# A minibinder against a Rossellomorea NUDIX hydrolase

The starting design is a 64-residue minibinder that lays its third strand alongside a strand of its target, a NUDIX hydrolase from Rossellomorea, and rests its first helix on a target helix.

Target sequence: MKRYNLIVIFNEAMDRVLLCRRRKDPYQGLSNFIGGKIEEGESGQAAAYREMEEESGLTGEDVSLFHLMDLTYHLSGFDLEVYAGRCMRDVDVHGEENELYWSPLDVDFTDQTHYAGEGSLGHILAHAALYKSLFFQETMEVK

Starting design: MSEKTKKRIEQIKEIARKVYPNALAIFFRPEKDEKGEPSALITIVIKYNKKGELVIEAFRAPLQ

The predicted pose of the binder on its target:
């Protein structure tokens, strides 16, 4: 089973999500979450932080990631580990290879003419909303 | 199983049904930890994509 990840990053206010619009095939012109291949011997958590930094410049100082869910495409033979987090402050992001942007949440993420996947972006985002407290787990309540 | 976990399971099921109203089938299967407690819910969606190809998506969501 080939292992990849998706990194779902919300802005501080939780009203926008970071997407990339593909400049190259596969999926040229479609928007998806950032992410990439989990390397052999690499933990899923380490891969998530590495891909986030490589693709957006954001680090663990900007976003604390947690493992949200997994998605398997059995007929295609690959797994996606979905990590999620929230920006602790508003930050600018800039992608050199793909266009990065902050998408509003009130769009139809199941529209396969604009979004990669088979409706999975919409499913993942709806699911993430059930775990709002995890996006604030490093909220400053501990002190 | 706690009432909080039962509620979360129903929320996950409701989301899947709303996102995939035209799926051929949606299956839900609890996964149990080594103590026999529900630790995740597996949602399996069987559908055709826009190209008419069969797709099987399996979502594994922790219930923590």
């Amino acid at each position: 089973m080939k292992r990849y990840n998706l990194i779902v990053i919300f802005n501080e206010a939780m009203d926008r999500v970071l997407l990339c619009r593909r400049r190259k095939d596969p999926y040229q012109g479609l928007s998806n979450f950032i992410g990439g291949k989990i390397e052999e011997g690499e933990s899923g958590q380490a891969a998530a932080y590495r891909e986030m930094e490589e693709e957006s410049g954001l680090t663990g100082e900007d976003v604390s990631l947690f493992h949200l869910m997994d998605l398997t495409y059995h007929l295609s033979g690959f797994d996606l580990e979905v990590y999620a987090g929230r920006c602790m402050r508003d930050v600018d992001v800039h992608g050199e290879e793909n266009e990065l942007y902050w998408s509003p949440l009130d769009v139809d993420f199941t529209d396969q003419t604009h979004y990669a996947g088979e409706g999975s972006l919409g499913h993942i985002l709806a699911h993430a909303a059930l775990y709002k407290s995890l996006f604030f787990q490093e909220t400053m309540e501990v002190k | 199983m706690s009432e909080k976990t039962k509620k979360r399971i129903e929320q996950i099921k409701e989301i899947a049904r709303k996102v995939y109203p035209n799926a051929l089938a949606i299956f839900f299967r609890p996964e149990k930890d080594e103590k026999g407690e529900p630790s995740a819910l597996i949602t399996i969606v069987i559908k055709y994509n826009k190209k008419g190809e069969l797709v099987i998506e399996a979502f594994r969501a922790p219930l923590q």

Binder residues Ile56, Ala58 and Arg60 form backbone hydrogen bonds with target residues His74, Thr72 and Asp70, while the binder's Phe59 touches both the target strand and the target helix. Along that helix, binder side chains from Arg8 to Tyr20 cover the target's His123, Ala126, His127, Leu130 and Tyr131.

All structures and effects on binding described here come from computation, not experiment. Each mutant carries one edit to the parent, the best design at that point.

## 1. Arginine 8 to isoleucine

If the binder acquires the edit of arginine 8 to isoleucine, the complex is predicted to be far less stable. In the parent, this helix residue hydrogen-bonds to the backbone of target Leu130 and lies against Leu130 and Tyr131. Isoleucine has neither the reach nor the donor groups, which may explain the loss, but the mutant cannot be placed reliably and its contacts are unknown. Arg8 stays.

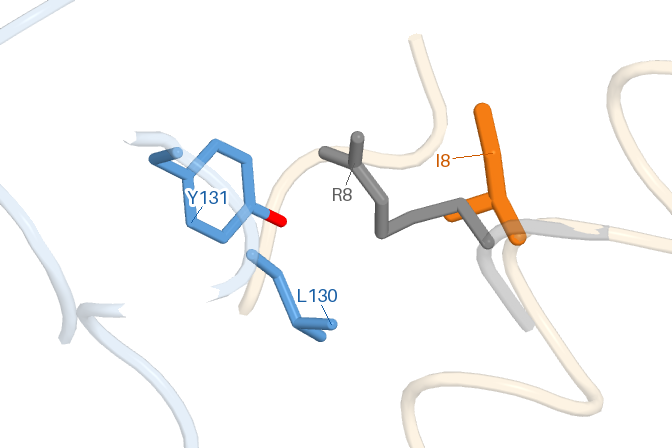
Arginine 8 (gray) to isoleucine (orange), with the mutant laid onto the parent's pose beside target Leu130 and Tyr131 (blue). These views use one predicted model apiece and draw its polar contacts as dashes; the text follows the consensus of the predictions, so the two can differ.

## 2. Valine 19 to leucine

On changing valine 19 to leucine, the modelled grip neither tightens nor loosens appreciably. Both side chains reach from the binder helix to target His123, so either aliphatic shape appears to serve. Binder Tyr20 gains a hydrogen bond to His123, but some packing against target Gly119 and His127 disappears. The parent is unchanged.

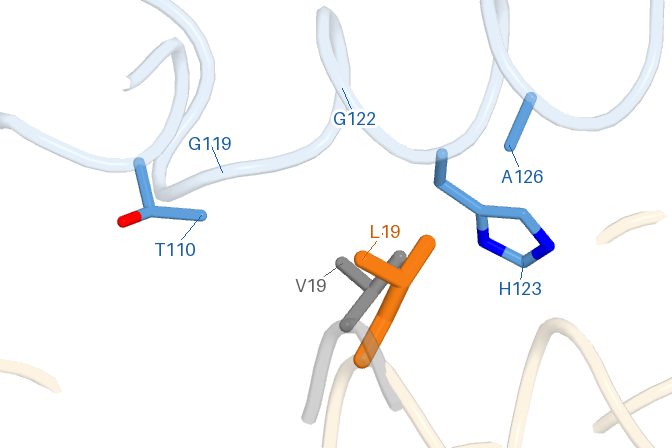
Valine 19 to leucine, with target Gly122, His123 and Ala126.

## 3. Lysine 50 to isoleucine

The lysine 50 to isoleucine mutant is predicted to bind more tightly than the parent. This loop residue still rests against target Gln112, and its backbone now hydrogen-bonds to that residue as well. Since the new bond uses the main chain, the side chain probably acts indirectly, perhaps by letting the loop settle once the flexible, positive lysine is gone. This mutant becomes the parent.

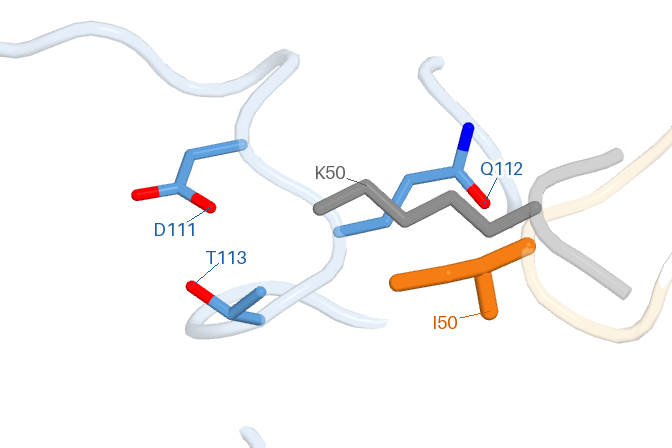
Lysine 50 to isoleucine, with target Asp111, Gln112 and Thr113.

## 4. Isoleucine 15 to arginine

Placed in the parent, isoleucine 15 to arginine seems strongly unfavorable to predicted binding. From the binder helix, isoleucine covers target Ala126 and Leu130, whereas arginine keeps only Ala126. A charged group probably suits this nonpolar patch poorly, and new contacts made by binder Ile12, Val19 and Tyr20 do not compensate. Ile15 is retained.

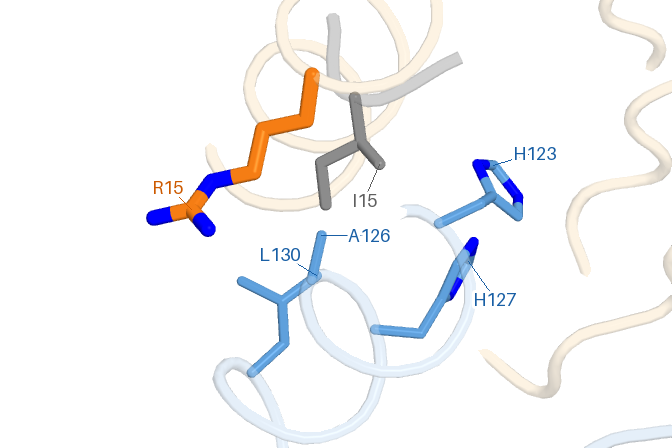
Isoleucine 15 to arginine, with target His123, Ala126, His127 and Leu130.

## 5. Alanine 58 to glutamate

With alanine 58 changed to glutamate, the complex is expected to be more stable. Alanine contributes only its backbone pairing with target Thr72. Glutamate preserves this and extends to target His74, lying against it and forming a hydrogen bond. The gain plausibly comes from engaging a polar neighbor that a methyl group cannot reach. Glu58 is carried forward with Ile50.

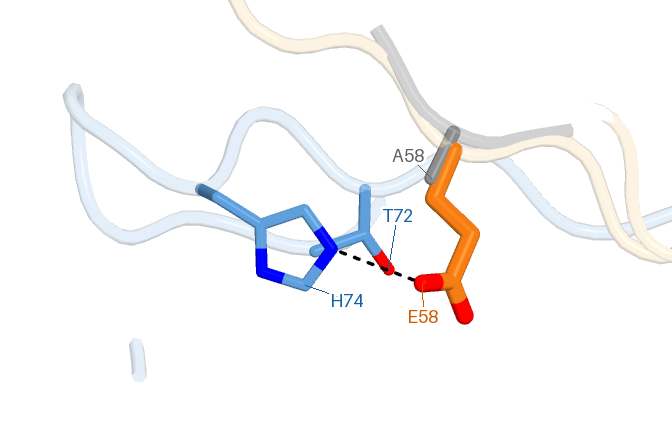
Alanine 58 to glutamate, with target Thr72 and His74.

## 6. Glutamate 57 to methionine

The computed grip of the glutamate 57 to methionine mutant tightens greatly. In the parent, this strand residue touches and hydrogen-bonds to target Tyr73, but holds its negative charge close to target Glu118. Methionine gives up the hydrogen bond and fits against Leu71, Tyr73 and Glu118. Relief of repulsion and broader nonpolar contact probably both help.

Elsewhere, binder Arg8 gains a hydrogen bond to target Tyr131, and binder Asn49 eases away from Glu118. Met57 joins the parent.

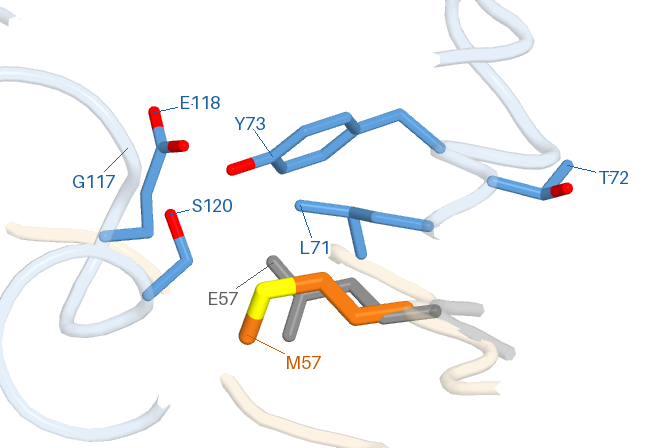
Glutamate 57 to methionine, with target Leu71, Tyr73 and Glu118.

## 7. Glutamine 11 to methionine

The glutamine 11 to methionine mutant is predicted to bind far less tightly than the parent. Either side chain leans from the binder helix onto target Leu130, so the local contact does not explain the result. Farther away, binder Tyr20, Lys47 and Ile50 lose their hydrogen bonds to target His123, the Glu118 backbone and Gln112, although Lys47 gains a salt bridge to Glu118. This may reflect a shift in how the binder sits. The edit is dropped.

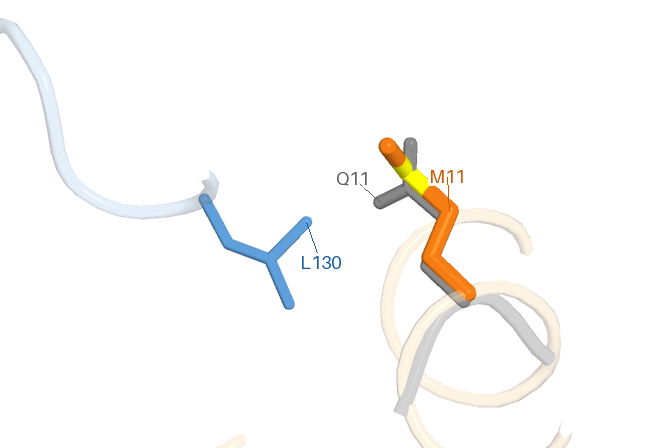
Glutamine 11 to methionine, with target Leu130.

## 8. Glutamate 58 to threonine

Glutamate 58 to threonine appears inconsequential for computed binding. Threonine maintains the strand pairing with target Thr72 and, like glutamate, touches and hydrogen-bonds to His74. The position therefore seems to need a hydrogen-bonding partner for the histidine more than a negative charge. The parent keeps Glu58.

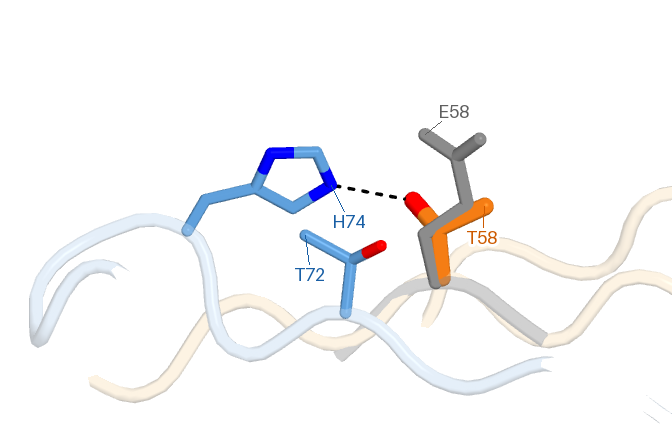
Glutamate 58 to threonine, with target Thr72 and His74.

## 9. Asparagine 49 to leucine

Should the binder change asparagine 49 to leucine, the modelled complex becomes much less stable. Asparagine, on the second strand, only grazes target Gln112 and Glu118, and leucine finds no lasting contact. Its binder neighbors Lys47 and Ile50 lose their hydrogen bonds to the target, and Arg8 loses its bond to Tyr131. Asn49 may thus matter by holding the surrounding segment in shape, and it stays.

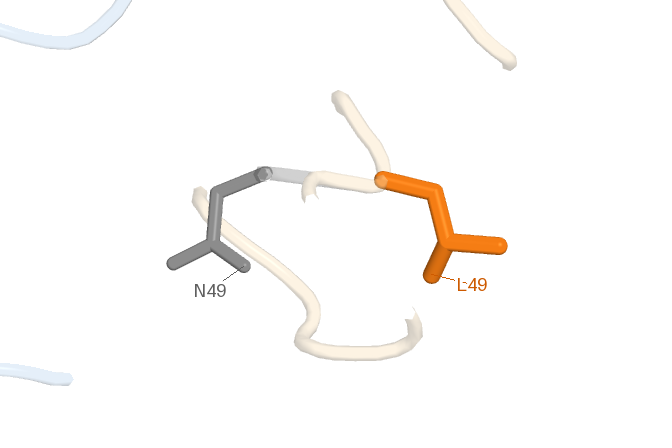
Asparagine 49 to leucine, with the parent laid onto the mutant's pose and no target residue near enough to draw.

## 10. Glutamine 11 to isoleucine

With glutamine 11 changed to isoleucine, the predicted grip loosens sharply. Contact with target Leu130 persists, but binder Arg8 loses its hydrogen bond to that residue's backbone. As with methionine, the hydrogen bonds from binder Tyr20 and Lys47 also go. Two differently shaped nonpolar residues fare alike, suggesting that the polar amide matters, though its direct contact does not show why. Gln11 remains.

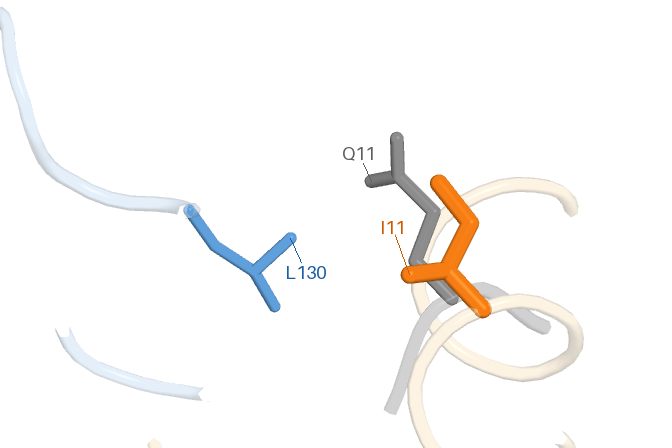
Glutamine 11 to isoleucine, with target Leu130.

## 11. Isoleucine 50 to glutamate

The isoleucine 50 to glutamate mutant is expected to bind about as tightly as the parent. Glutamate reproduces both the packing and the main-chain hydrogen bond with target Gln112. The earlier gain in this loop is therefore unlikely to depend on hydrophobicity, and may owe more to the removal of lysine. The parent keeps Ile50.

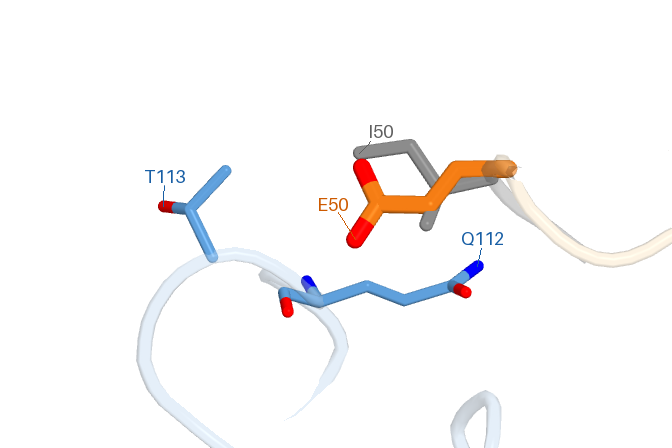
Isoleucine 50 to glutamate, with target Gln112 and Thr113.

## 12. Leucine 63 to valine

Leucine 63 to valine seems to make little difference to predicted binding. In the binder's tail, either residue merely brushes target Tyr131, so a shorter side chain has little contact to lose. The edit is not adopted.

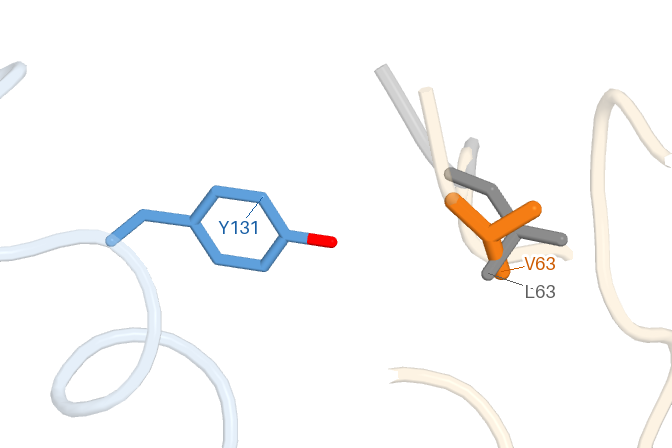
Leucine 63 to valine, with target Tyr131.

## 13. Alanine 16 to asparagine

Given the edit of alanine 16 to asparagine, the complex is computed to be less stable. Both residues make only glancing contact with target His123, and the contacts offer no explanation. One possibility is that asparagine, larger and a poorer helix former, unsettles the binder helix. Ala16 is retained.

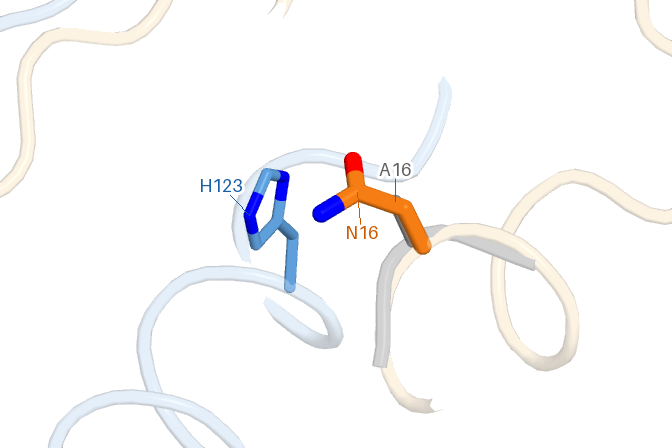
Alanine 16 to asparagine, with target His123.

## 14. Glutamine 64 to asparagine

The modelled grip of the glutamine 64 to asparagine mutant is essentially unchanged. The binder's terminal residue scarcely reaches target Tyr131 in either form, consistent with an amide that mostly faces solvent. The parent stands.

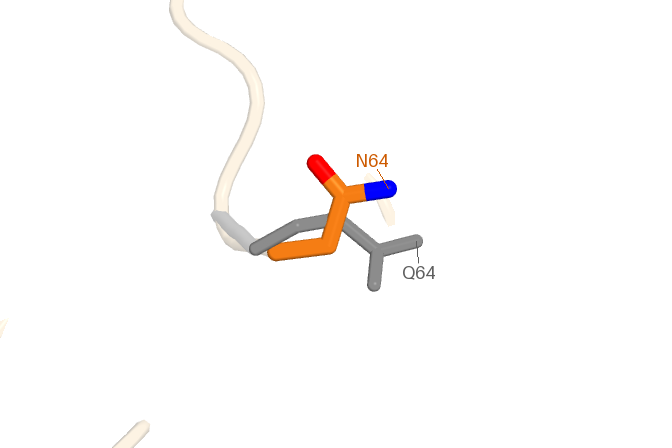
Glutamine 64 to asparagine, with no target residue near enough to draw.

## 15. Arginine 8 to methionine

The arginine 8 to methionine mutant is predicted to bind much more weakly than the parent. Methionine still lies against target Tyr131, but loses contact with Leu130 and the hydrogen bonds to both. Binder Lys47 and Ile50 also lose their hydrogen bonds to the target. Together with the isoleucine mutant, this suggests that even a long nonpolar chain cannot replace arginine's donor groups. Arg8 is kept.

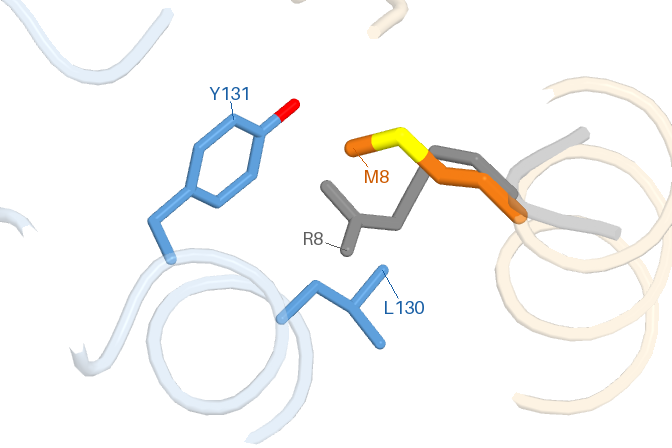
Arginine 8 to methionine, with target Leu130 and Tyr131.

## 16. Isoleucine 56 to methionine

In the parent, isoleucine 56 to methionine appears neutral for computed binding. Methionine retains the backbone pairing with target His74 and the packing against His74 and Leu75. This strand position seems to accept a branched or an unbranched nonpolar residue. Ile56 stays.

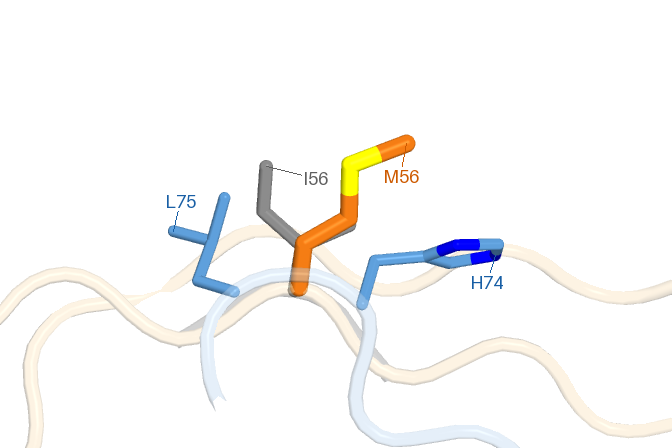
Isoleucine 56 to methionine, with target His74 and Leu75.

## The resulting design and the target's preferences

The best design combines lysine 50 to isoleucine, alanine 58 to glutamate and glutamate 57 to methionine. It is predicted to bind far better than the start, and its interface is modelled with confidence.

Final design: MSEKTKKRIEQIKEIARKVYPNALAIFFRPEKDEKGEPSALITIVIKYNIKGELVIMEFRAPLQ

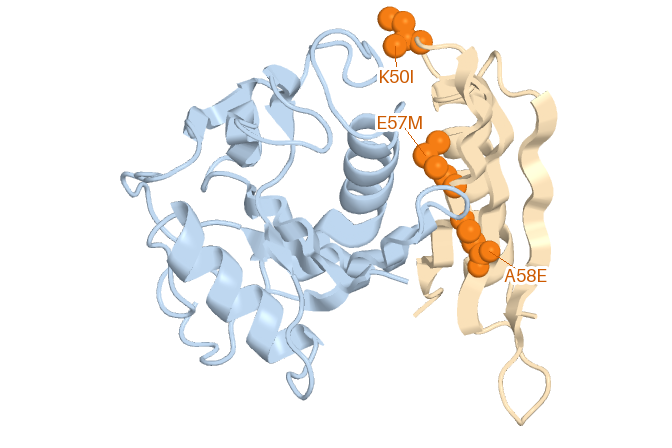
The final complex, with the target pale blue, the binder pale orange and the side chains that differ from the start as orange spheres.

The predictions favor a binder strand that pairs with the target through positions 56, 58 and 60. Its side chains are best nonpolar at 56, uncharged and nonpolar at 57 near target Leu71, Tyr73 and Glu118, and able to hydrogen-bond with target His74 at 58. Binder Phe59 and the salt bridge from Arg60 to target Asp70 also belong to this interface, though no edit tests them.

On the binder helix, the predictions favor arginine at 8, glutamine at 11, alanine at 16 and aliphatic residues at 15 and 19. Near target Gln112, they favor asparagine at 49 and either isoleucine or glutamate over lysine at 50. Tail positions 63 and 64 tolerate conservative edits.

The choices to avoid, on these predictions, are a negative charge at 57, arginine against the nonpolar patch at 15, asparagine at 16, and nonpolar replacements for Arg8, Gln11 or Asn49.